# Shaping a nanobody against a UspA domain

The target is a UspA domain-containing protein from Secundilactobacillus.

Target sequence: MPEQGNYVVVAMENTKNANRIFKYAIELAEERHKAVYGIYVIDTVQNLPYDEDQWETWIETQEALGTFNMQRHSEMAAEADIRFIWSVMYGDPVRKIARFANLDNVCHLVMGAYGERHLAMDLLGHKVPEILSHVRENVTLVH

Starting nanobody (VHH): EVQLVESGGGVVQPGGSLRLSCVASRIIPSLGTVAWYRQTPGNQRDWLATINTYGQTLYADSVKGRFTVSRDNAKNTVYLQMNSLRPEDTALYYCRDYDNDYWGQGTLVTVSS

This is the structural model for those sequences.
Amino acid sequence: MPEQGNYVVVAMENTKNANRIFKYAIELAEERHKAVYGIYVIDTVQNLPYDEDQWETWIETQEALGTFNMQRHSEMAAEADIRFIWSVMYGDPVRKIARFANLDNVCHLVMGAYGERHLAMDLLGHKVPEILSHVRENVTLVH
Amino acid sequence: EVQLVESGGGVVQPGGSLRLSCVASRIIPSLGTVAWYRQTPGNQRDWLATINTYGQTLYADSVKGRFTVSRDNAKNTVYLQMNSLRPEDTALYYCRDYDNDYWGQGTLVTVSS
């Protein structure tokens, strides 16, 4: 097994469960004396609007939502004295999350389980099994 | 084809300073999250520092307080300012763009007494 990395990675969603998922990542990072790296993947492979004229506006909206949530999560991390940084990424969430979780300085991946996502179209719900099949690090699914 | 180019390496006396640059090629329109690593012969690459597109940073404990990572998005460049250099900092220094999954070829830093 490789040595523990320097980050707990949390794959963030724009859902009501986002705070609970992030809180778990903070608690894990506190316990292990690690930083938290948040990733928010805008799915430009499957979720772009049908009308190409709306792509830029849609992406900008997704970026704003992600940034708002990450700024809120920065306040939570600061209260816990945990270093937190984040990235907004574009493309296929399966590929991006798995690649990031497999970086040599990552020790754990935290993400949401099937939660609210089975009721409607969701960012990660259907993709969780495929992500897990590609990740070599420890993974925690938060219900 | 080379996607990231490190520069600024060289020979410096202990206690000296160097500033490394990581510049994206014209194929990469903008750098994403960038990390700096170093490697000595026979060892794995060691992570040193990370900077996201917003300028937030993380540092390995071994360099915290001596190294500073920064970025200039208008120039598509990330920097590593290395102060109080020690012989143990002698290594090949790499940058990596996490978003685009590219490595540079490295720039050699030698700290010799």
């Amino acid at each position: 097994m490789p040595e523990q990395g320097n980050y707990v990675v949390v794959a963030m969603e724009n859902t009501k469960n986002a705070n609970r998922i992030f809180k778990y990542a903070i608690e894990l990072a506190e316990e292990r004396h690690k930083a938290v790296y948040g990733i928010y993947v805008i799915d430009t492979v499957q979720n772009l609007p049908y009308d190409e004229d709306q792509w830029e506006t849609w992406i900008e909206t997704q970026e704003a939502l992600g940034t708002f949530n990450m700024q809120r999560h920065s306040e939570m991390a600061a209260e816990a004295d945990i270093r937190f940084i984040w990235s907004v990424m574009y493309g296929d969430p399966v590929r991006k999350i798995a690649r990031f979780a497999n970086l040599d300085n990552v020790c754990h991946l935290v993400m949401g389980a099937y939660g609210e996502r089975h009721l409607a179209m969701d960012l990660l719900g259907h993709k969780v099994p495929e992500i897990l099949s590609h990740v070599r690090e420890n993974v925690t699914l938060v219900h | 084809e080379v996607q990231l180019v490190e520069s600024g390496g060289g020979v410096v006396q202990p206690g000296g300073s160097l500033r490394l640059s990581c510049v994206a090629s014209r194929i990469i329109p903008s750098l994403g999250t960038v990390a700096w690593y170093r490697q000595t012969p026979g060892n794995q690459r060691d992570w040193l520092a990370t900077i996201n597109t917003y300028g937030q940073t993380l540092y390995a404990d071994s360099v915290k307080g001596r190294f500073t990572v920064s970025r200039d998005n208008a120039k598509n460049t990330v920097y590593l300012q290395m102060n109080s250099l020690r012989p143990e900092d002698t290594a090949l220094y790499y940058c990596r763009d996490y978003d685009n999954d590219y490595w540079g070829q490295g720039t050699l830093v030698t700290v010799s007494s």

The site spans strands (Y7, A35, Y37, I85, W86, S87, M89), a helical patch (K96, R99, F100) and loops (N6, R83, L103, N105). Initially, the binder's CDR1 and CDR2 mainly face the strands, CDR3 meets the helical patch, and framework W47 rests on target N6, Y7 and N105. Numbering runs sequentially along each chain, without an antibody scheme.

All structures and binding effects here are computed, and none has been tested by experiment. Each design is built on the current lead, the best so far, and compared with it.

## Design 1: Y54R/T57Y

With these CDR2 swaps, predicted binding is stronger. Binder R54 lies against target W86 as the tyrosine did, and arginine is well suited to aromatic faces. Where T57 only grazed target I85, Y57 packs against target R83 and makes a backbone hydrogen bond to it.

Hydrogen bonds from binder T33 to target S87 and binder D99 to target K96 are lost. Either swap could supply the net gain, and both enter the current lead.

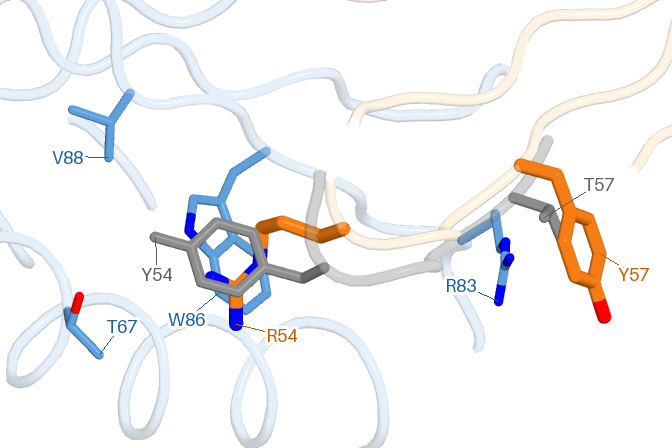
Y54R/T57Y near target R83 and W86, with old side chains gray, new ones orange and target residues blue. Here and below, any dashes link polar atoms that lie close in one sampled model; the discussion ignores those that don't recur across predictions.

## Design 2: T33D

This CDR1 swap is predicted to be helpful. In the current lead, binder T33 hydrogen-bonds to target Y37, whereas D33 reaches both Y37 and S87. A carboxylate can accept bonds from neighboring hydroxyls, which probably explains the fit. Binder D99 also recovers its backbone bond to target K96. D33 is carried forward.

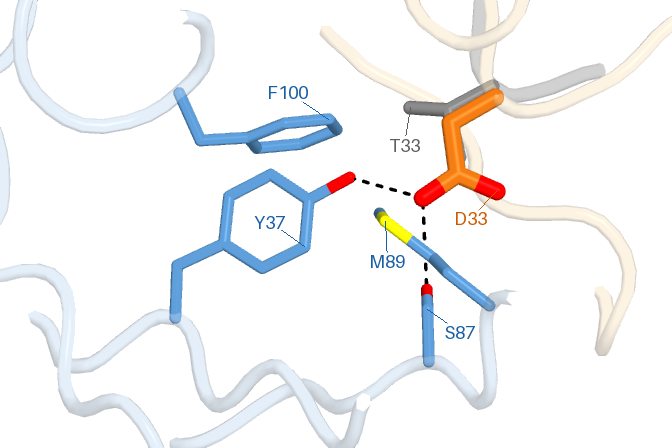
T33D beside target Y37 and S87.

## Design 3: Y98E

Predicted binding is much weaker with this CDR3 swap. Binder Y98 packs against target Y37, F100 and L103, hydrogen-bonds to N105 and makes a backbone bond to R99. With glutamate, the model finds no reliable placement for the binder. A likely cause is the cost of burying a charge against a largely nonpolar patch. The lead keeps Y98.

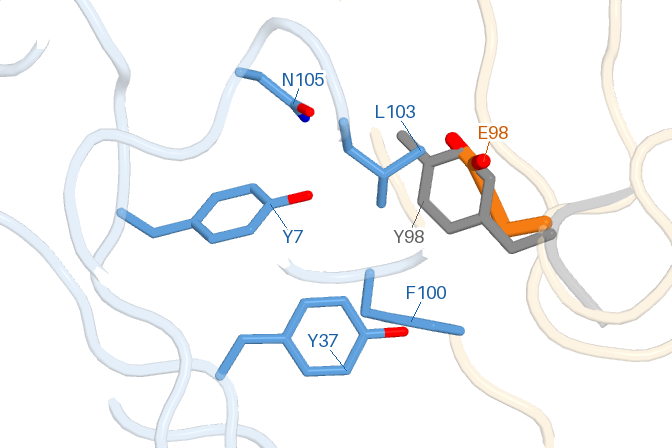
Y98E laid onto the earlier design's pose, near target F100 and L103.

## Design 4: L58M/Y98E

This pair is computed to be strongly unfavorable. It replaces CDR2's L58, which rests on target Y7 and I85, and again brings glutamate to the nonpolar patch. The binding orientation is once more uncertain. Since Y98E does that alone, we learn little about methionine, and neither swap is kept.

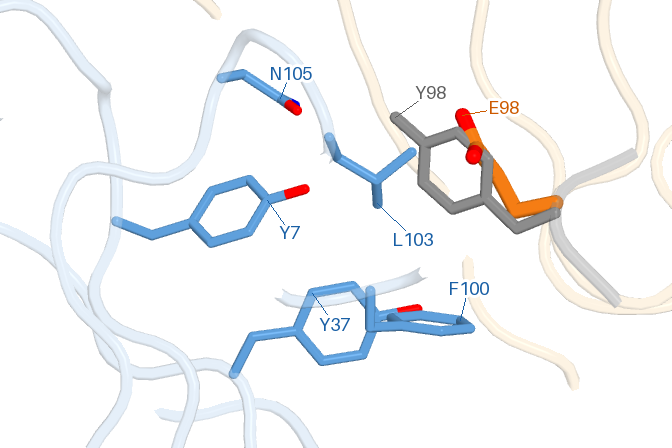
Y98E laid onto the earlier design's pose, with target Y37, F100 and L103.

## Design 5: L58Y/Y98F

Together these swaps are expected to hurt considerably. The binder adopts a different pose. Y58 leaves the leucine's partners, target Y7 and I85, to lie along W86, S87 and V88 and bond to the V88 backbone. Binder F98 retains target F100, L103 and the backbone bond to R99, but trades Y37 and N105 for M89 and K96.

Tyrosine may be too bulky for the leucine's niche, although the effect of removing the hydroxyl at 98 cannot be separated out. The current lead stands.

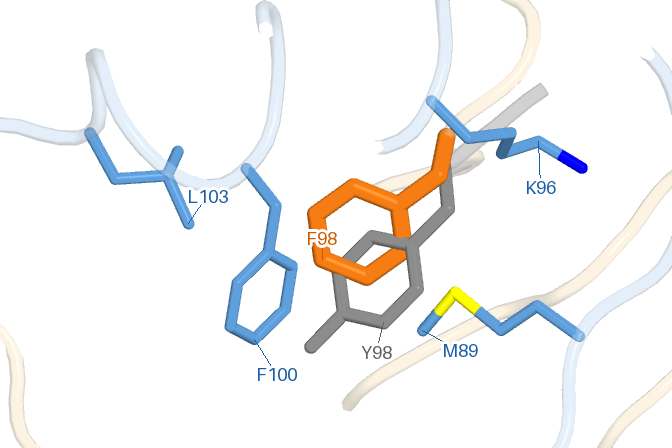
Y98F with the old binder laid onto the new pose, near target M89, K96, F100 and L103.

## Design 6: T50V/Q56E

These CDR2 swaps are computed to be favorable. Their own contacts are unchanged: binder V50 rests on target Y37, and E56 packs against target I85 while bonding to the W86 backbone. Nearby, binder R54 gains a bond to that backbone, and L58 extends its packing to target A35 and R83.

Valine replaces a hydroxyl with a methyl group, which may suit the aromatic neighbor, and glutamate may help position R54. The credit cannot be divided, and both join the lead.

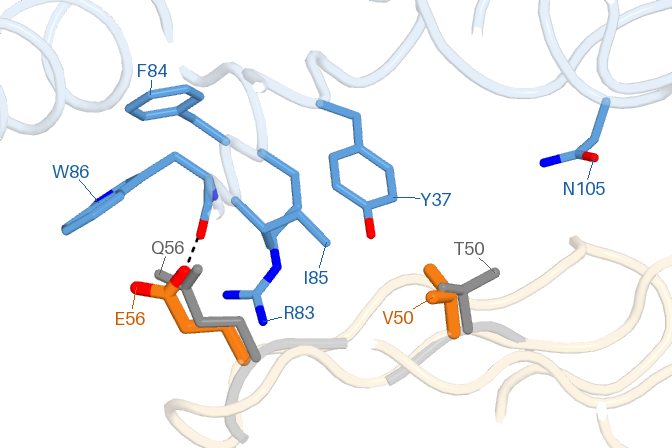
T50V/Q56E near target Y37, I85 and W86.

## Design 7: D33T/R54D

Here predicted binding is far weaker. The swaps remove the carboxylate that bonds to target Y37 and S87, along with the arginine that covers target W86 and bonds to its backbone. No trustworthy pose emerges. Aspartate is short and its side chain cannot donate hydrogen bonds, so it is probably a poor substitute for arginine. Both swaps are dropped.

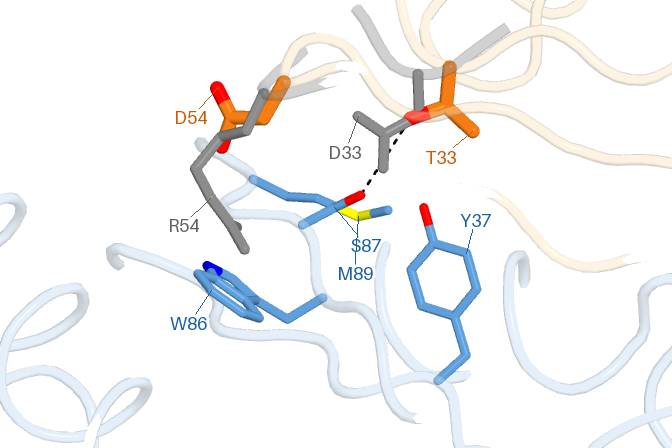
D33T/R54D near target Y37, W86 and S87.

## Design 8: D33T

On its own, this reversal is predicted to be harmful. Binder T33 bonds to target S87 but misses Y37. In CDR3, Y98 loses its packing on target Y37, and D99 its backbone bond to K96.

This mirrors design 2 and supports keeping aspartate. The loss is smaller than in design 7, implying that R54D adds damage there.

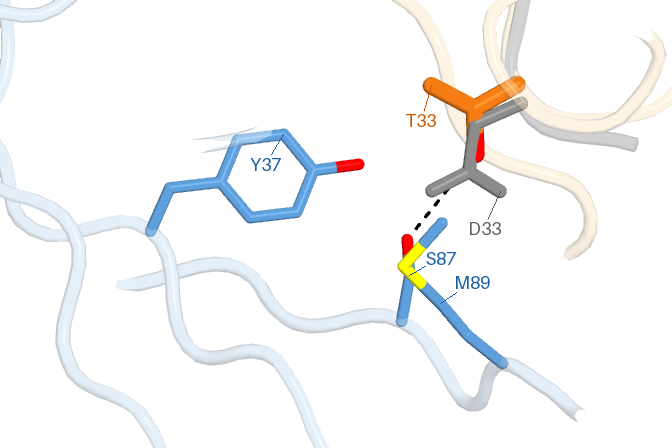
D33T beside target Y37, S87 and M89.

## Design 9: R54S/Y57M

This CDR2 pair is expected to hurt badly. Binder S54 has no stable contact where arginine held target W86. M57 preserves the backbone bond to target R83 but loses the tyrosine's packing. The pose shifts, and binder E56 loses its bond to the W86 backbone.

Both swaps remove broad, flat groups, which may be what holds this loop against the target. Neither is adopted.

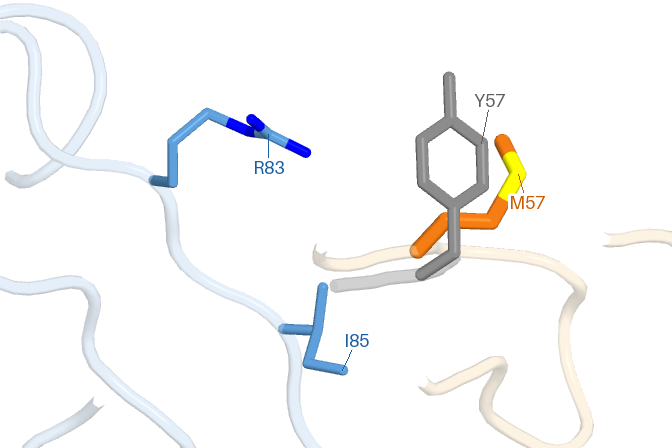
Y57M beside target R83 and I85.

## Design 10: D33L/E56Y

Predicted binding becomes much weaker with this pair. The binder moves to another surface, with L33 on target T44 and W55, and Y56 on target N47 and L48. The bonds from binder D33 to target Y37 and S87 are gone, as is the hold of E56 on target I85 and W86.

Losing these polar groups plausibly removes what specifies the original pose. The lead retains both acids.

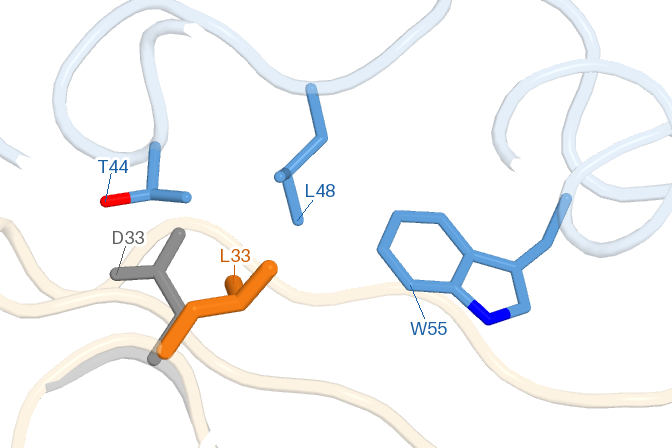
D33L with the old binder laid onto the new pose, near target T44, L48 and W55.

## Design 11: D101W

This CDR3 swap is computed to be unfavorable. Binder D101 packs against target R99, while tryptophan also reaches F100 and L103. However, binder E56 loses its bond to the target W86 backbone, and Y98 its backbone bond to target R99.

The large ring may unsettle the interface, and it removes a negative charge beside an arginine. Broader local packing evidently does not compensate, so D101 stays.

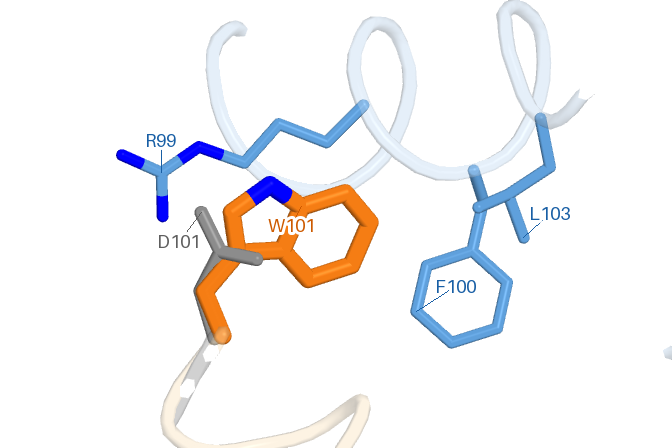
D101W beside target R99, F100 and L103.

## Design 12: R54Y/L58M

These CDR2 swaps are predicted to be harmful. Binder Y54 still covers target W86 but lacks arginine's bond to its backbone, and binder E56 loses its bond there too. M58 keeps target Y7, R83 and I85, exchanging A35 for Y37.

The lost backbone bonds offer a plausible explanation, though methionine may contribute. The current lead is unchanged.

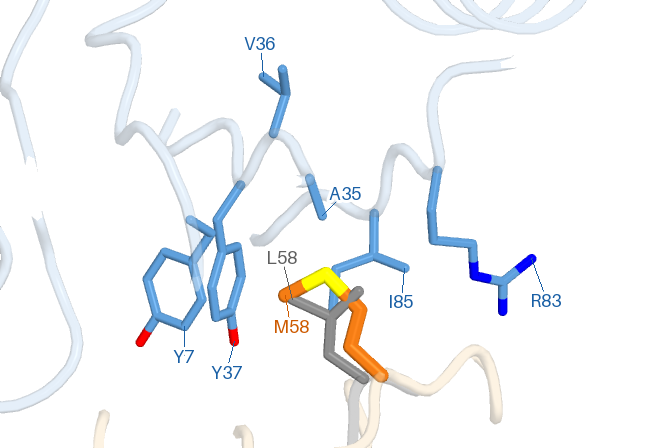
L58M among target Y7, A35, Y37, R83 and I85.

## Design 13: Y57W/Y98L

This combination of CDR2 and CDR3 swaps is expected to help. Binder W57 keeps the tyrosine's packing and backbone bond with target R83. L98 still rests on target F100 and L103, but gives up Y37 and the backbone bond to R99.

The contacts alone do not explain the gain. Tryptophan may offer R83 a broader face, and leucine shows that position 98 need not be aromatic. Both swaps pass into the current lead.

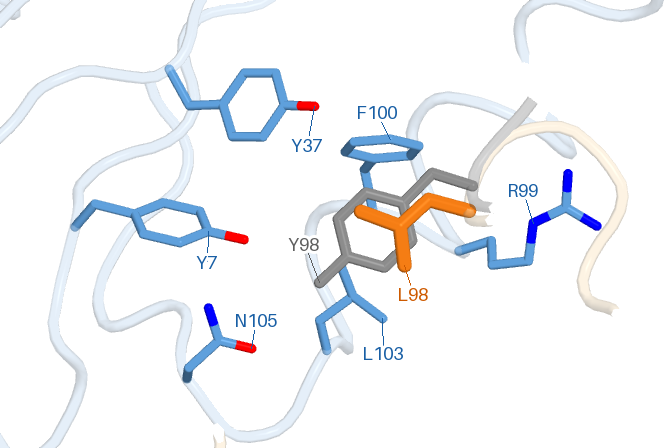
Y98L near target Y37, R99, F100 and L103.

## Design 14: R54D/D99M

With this pair, predicted binding is substantially weaker. Binder D54 makes no lasting contact, and the bonds from positions 54 and 56 to the target W86 backbone disappear. In CDR3, M99 touches target M89 but loses the backbone bonds D99 made with target K96 and R99.

Both loops give up polar contacts, so either swap may be responsible. Neither is retained.

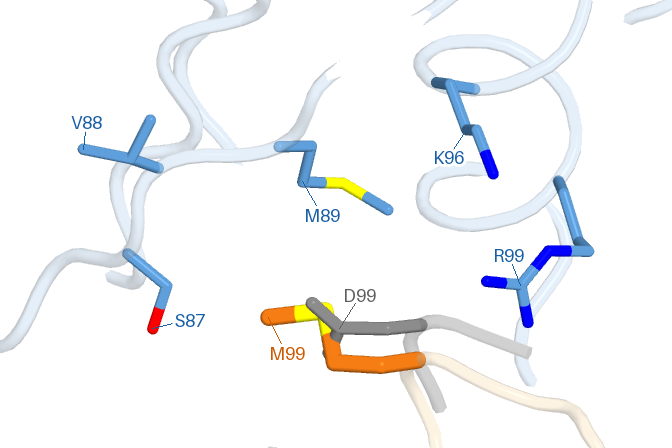
D99M near target M89, K96 and R99.

## Design 15: N52M/D99K

These swaps are computed to be highly unfavorable. In the lead, CDR2's N52 bonds to the target W86 backbone, and binder D99 makes backbone bonds with target K96 and R99. The variant has no dependable pose.

Methionine lacks asparagine's amide, and lysine may be repelled by the basic helical patch, but neither explanation is tested alone. The current lead stands.

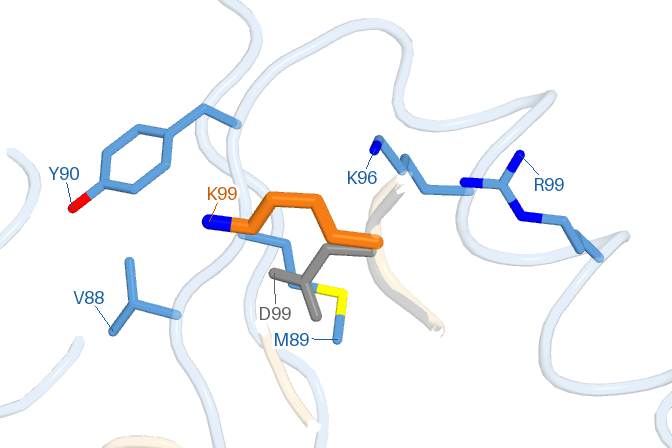
D99K laid onto the earlier design's pose, near target K96 and R99.

## The resulting nanobody

The best overall is design 13, which differs from the start by T33D/T50V/Y54R/Q56E/T57W/Y98L. Its predicted binding is much stronger than the starting nanobody's, and its interface is modeled with confidence.

Final sequence: EVQLVESGGGVVQPGGSLRLSCVASRIIPSLGDVAWYRQTPGNQRDWLAVINTRGEWLYADSVKGRFTVSRDNAKNTVYLQMNSLRPEDTALYYCRDLDNDYWGQGTLVTVSS

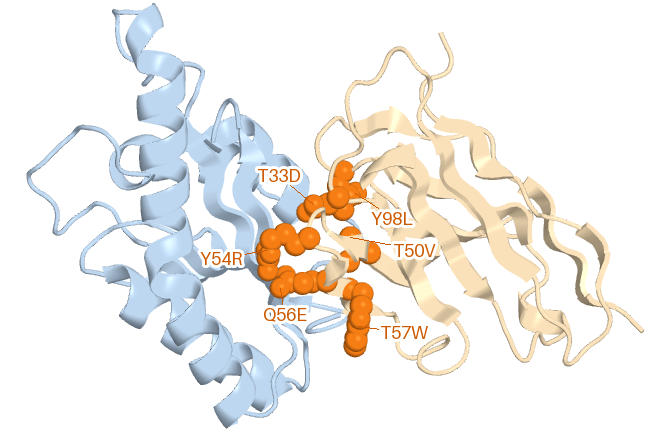
The whole final complex, with the target pale blue, the binder pale orange and side chains that differ from the start as orange spheres.

## What this target wants

Along the target's strands, the predictions favor well-placed polar groups. Binder D33 bridges target Y37 and S87, a preference supported by single swaps in both directions. Binder N52, R54 and E56 bond to the W86 backbone, with R54 also covering the ring.

Around these, the models favor fitted packing: binder V50 on target Y37, an aromatic at 57 against R83, and L58 between Y7 and I85. Framework W47 stays in contact but is never varied. In CDR3, they favor a nonpolar residue such as leucine at 98 against target F100 and L103, with aspartates at 99 and 101 near the basic helical patch.

The clearest predicted liabilities are glutamate at 98, tryptophan at 101 and threonine at 33. Short side chains at 54, tyrosine at 58 and replacements for N52 or D99 also look risky, although that evidence comes only from paired swaps.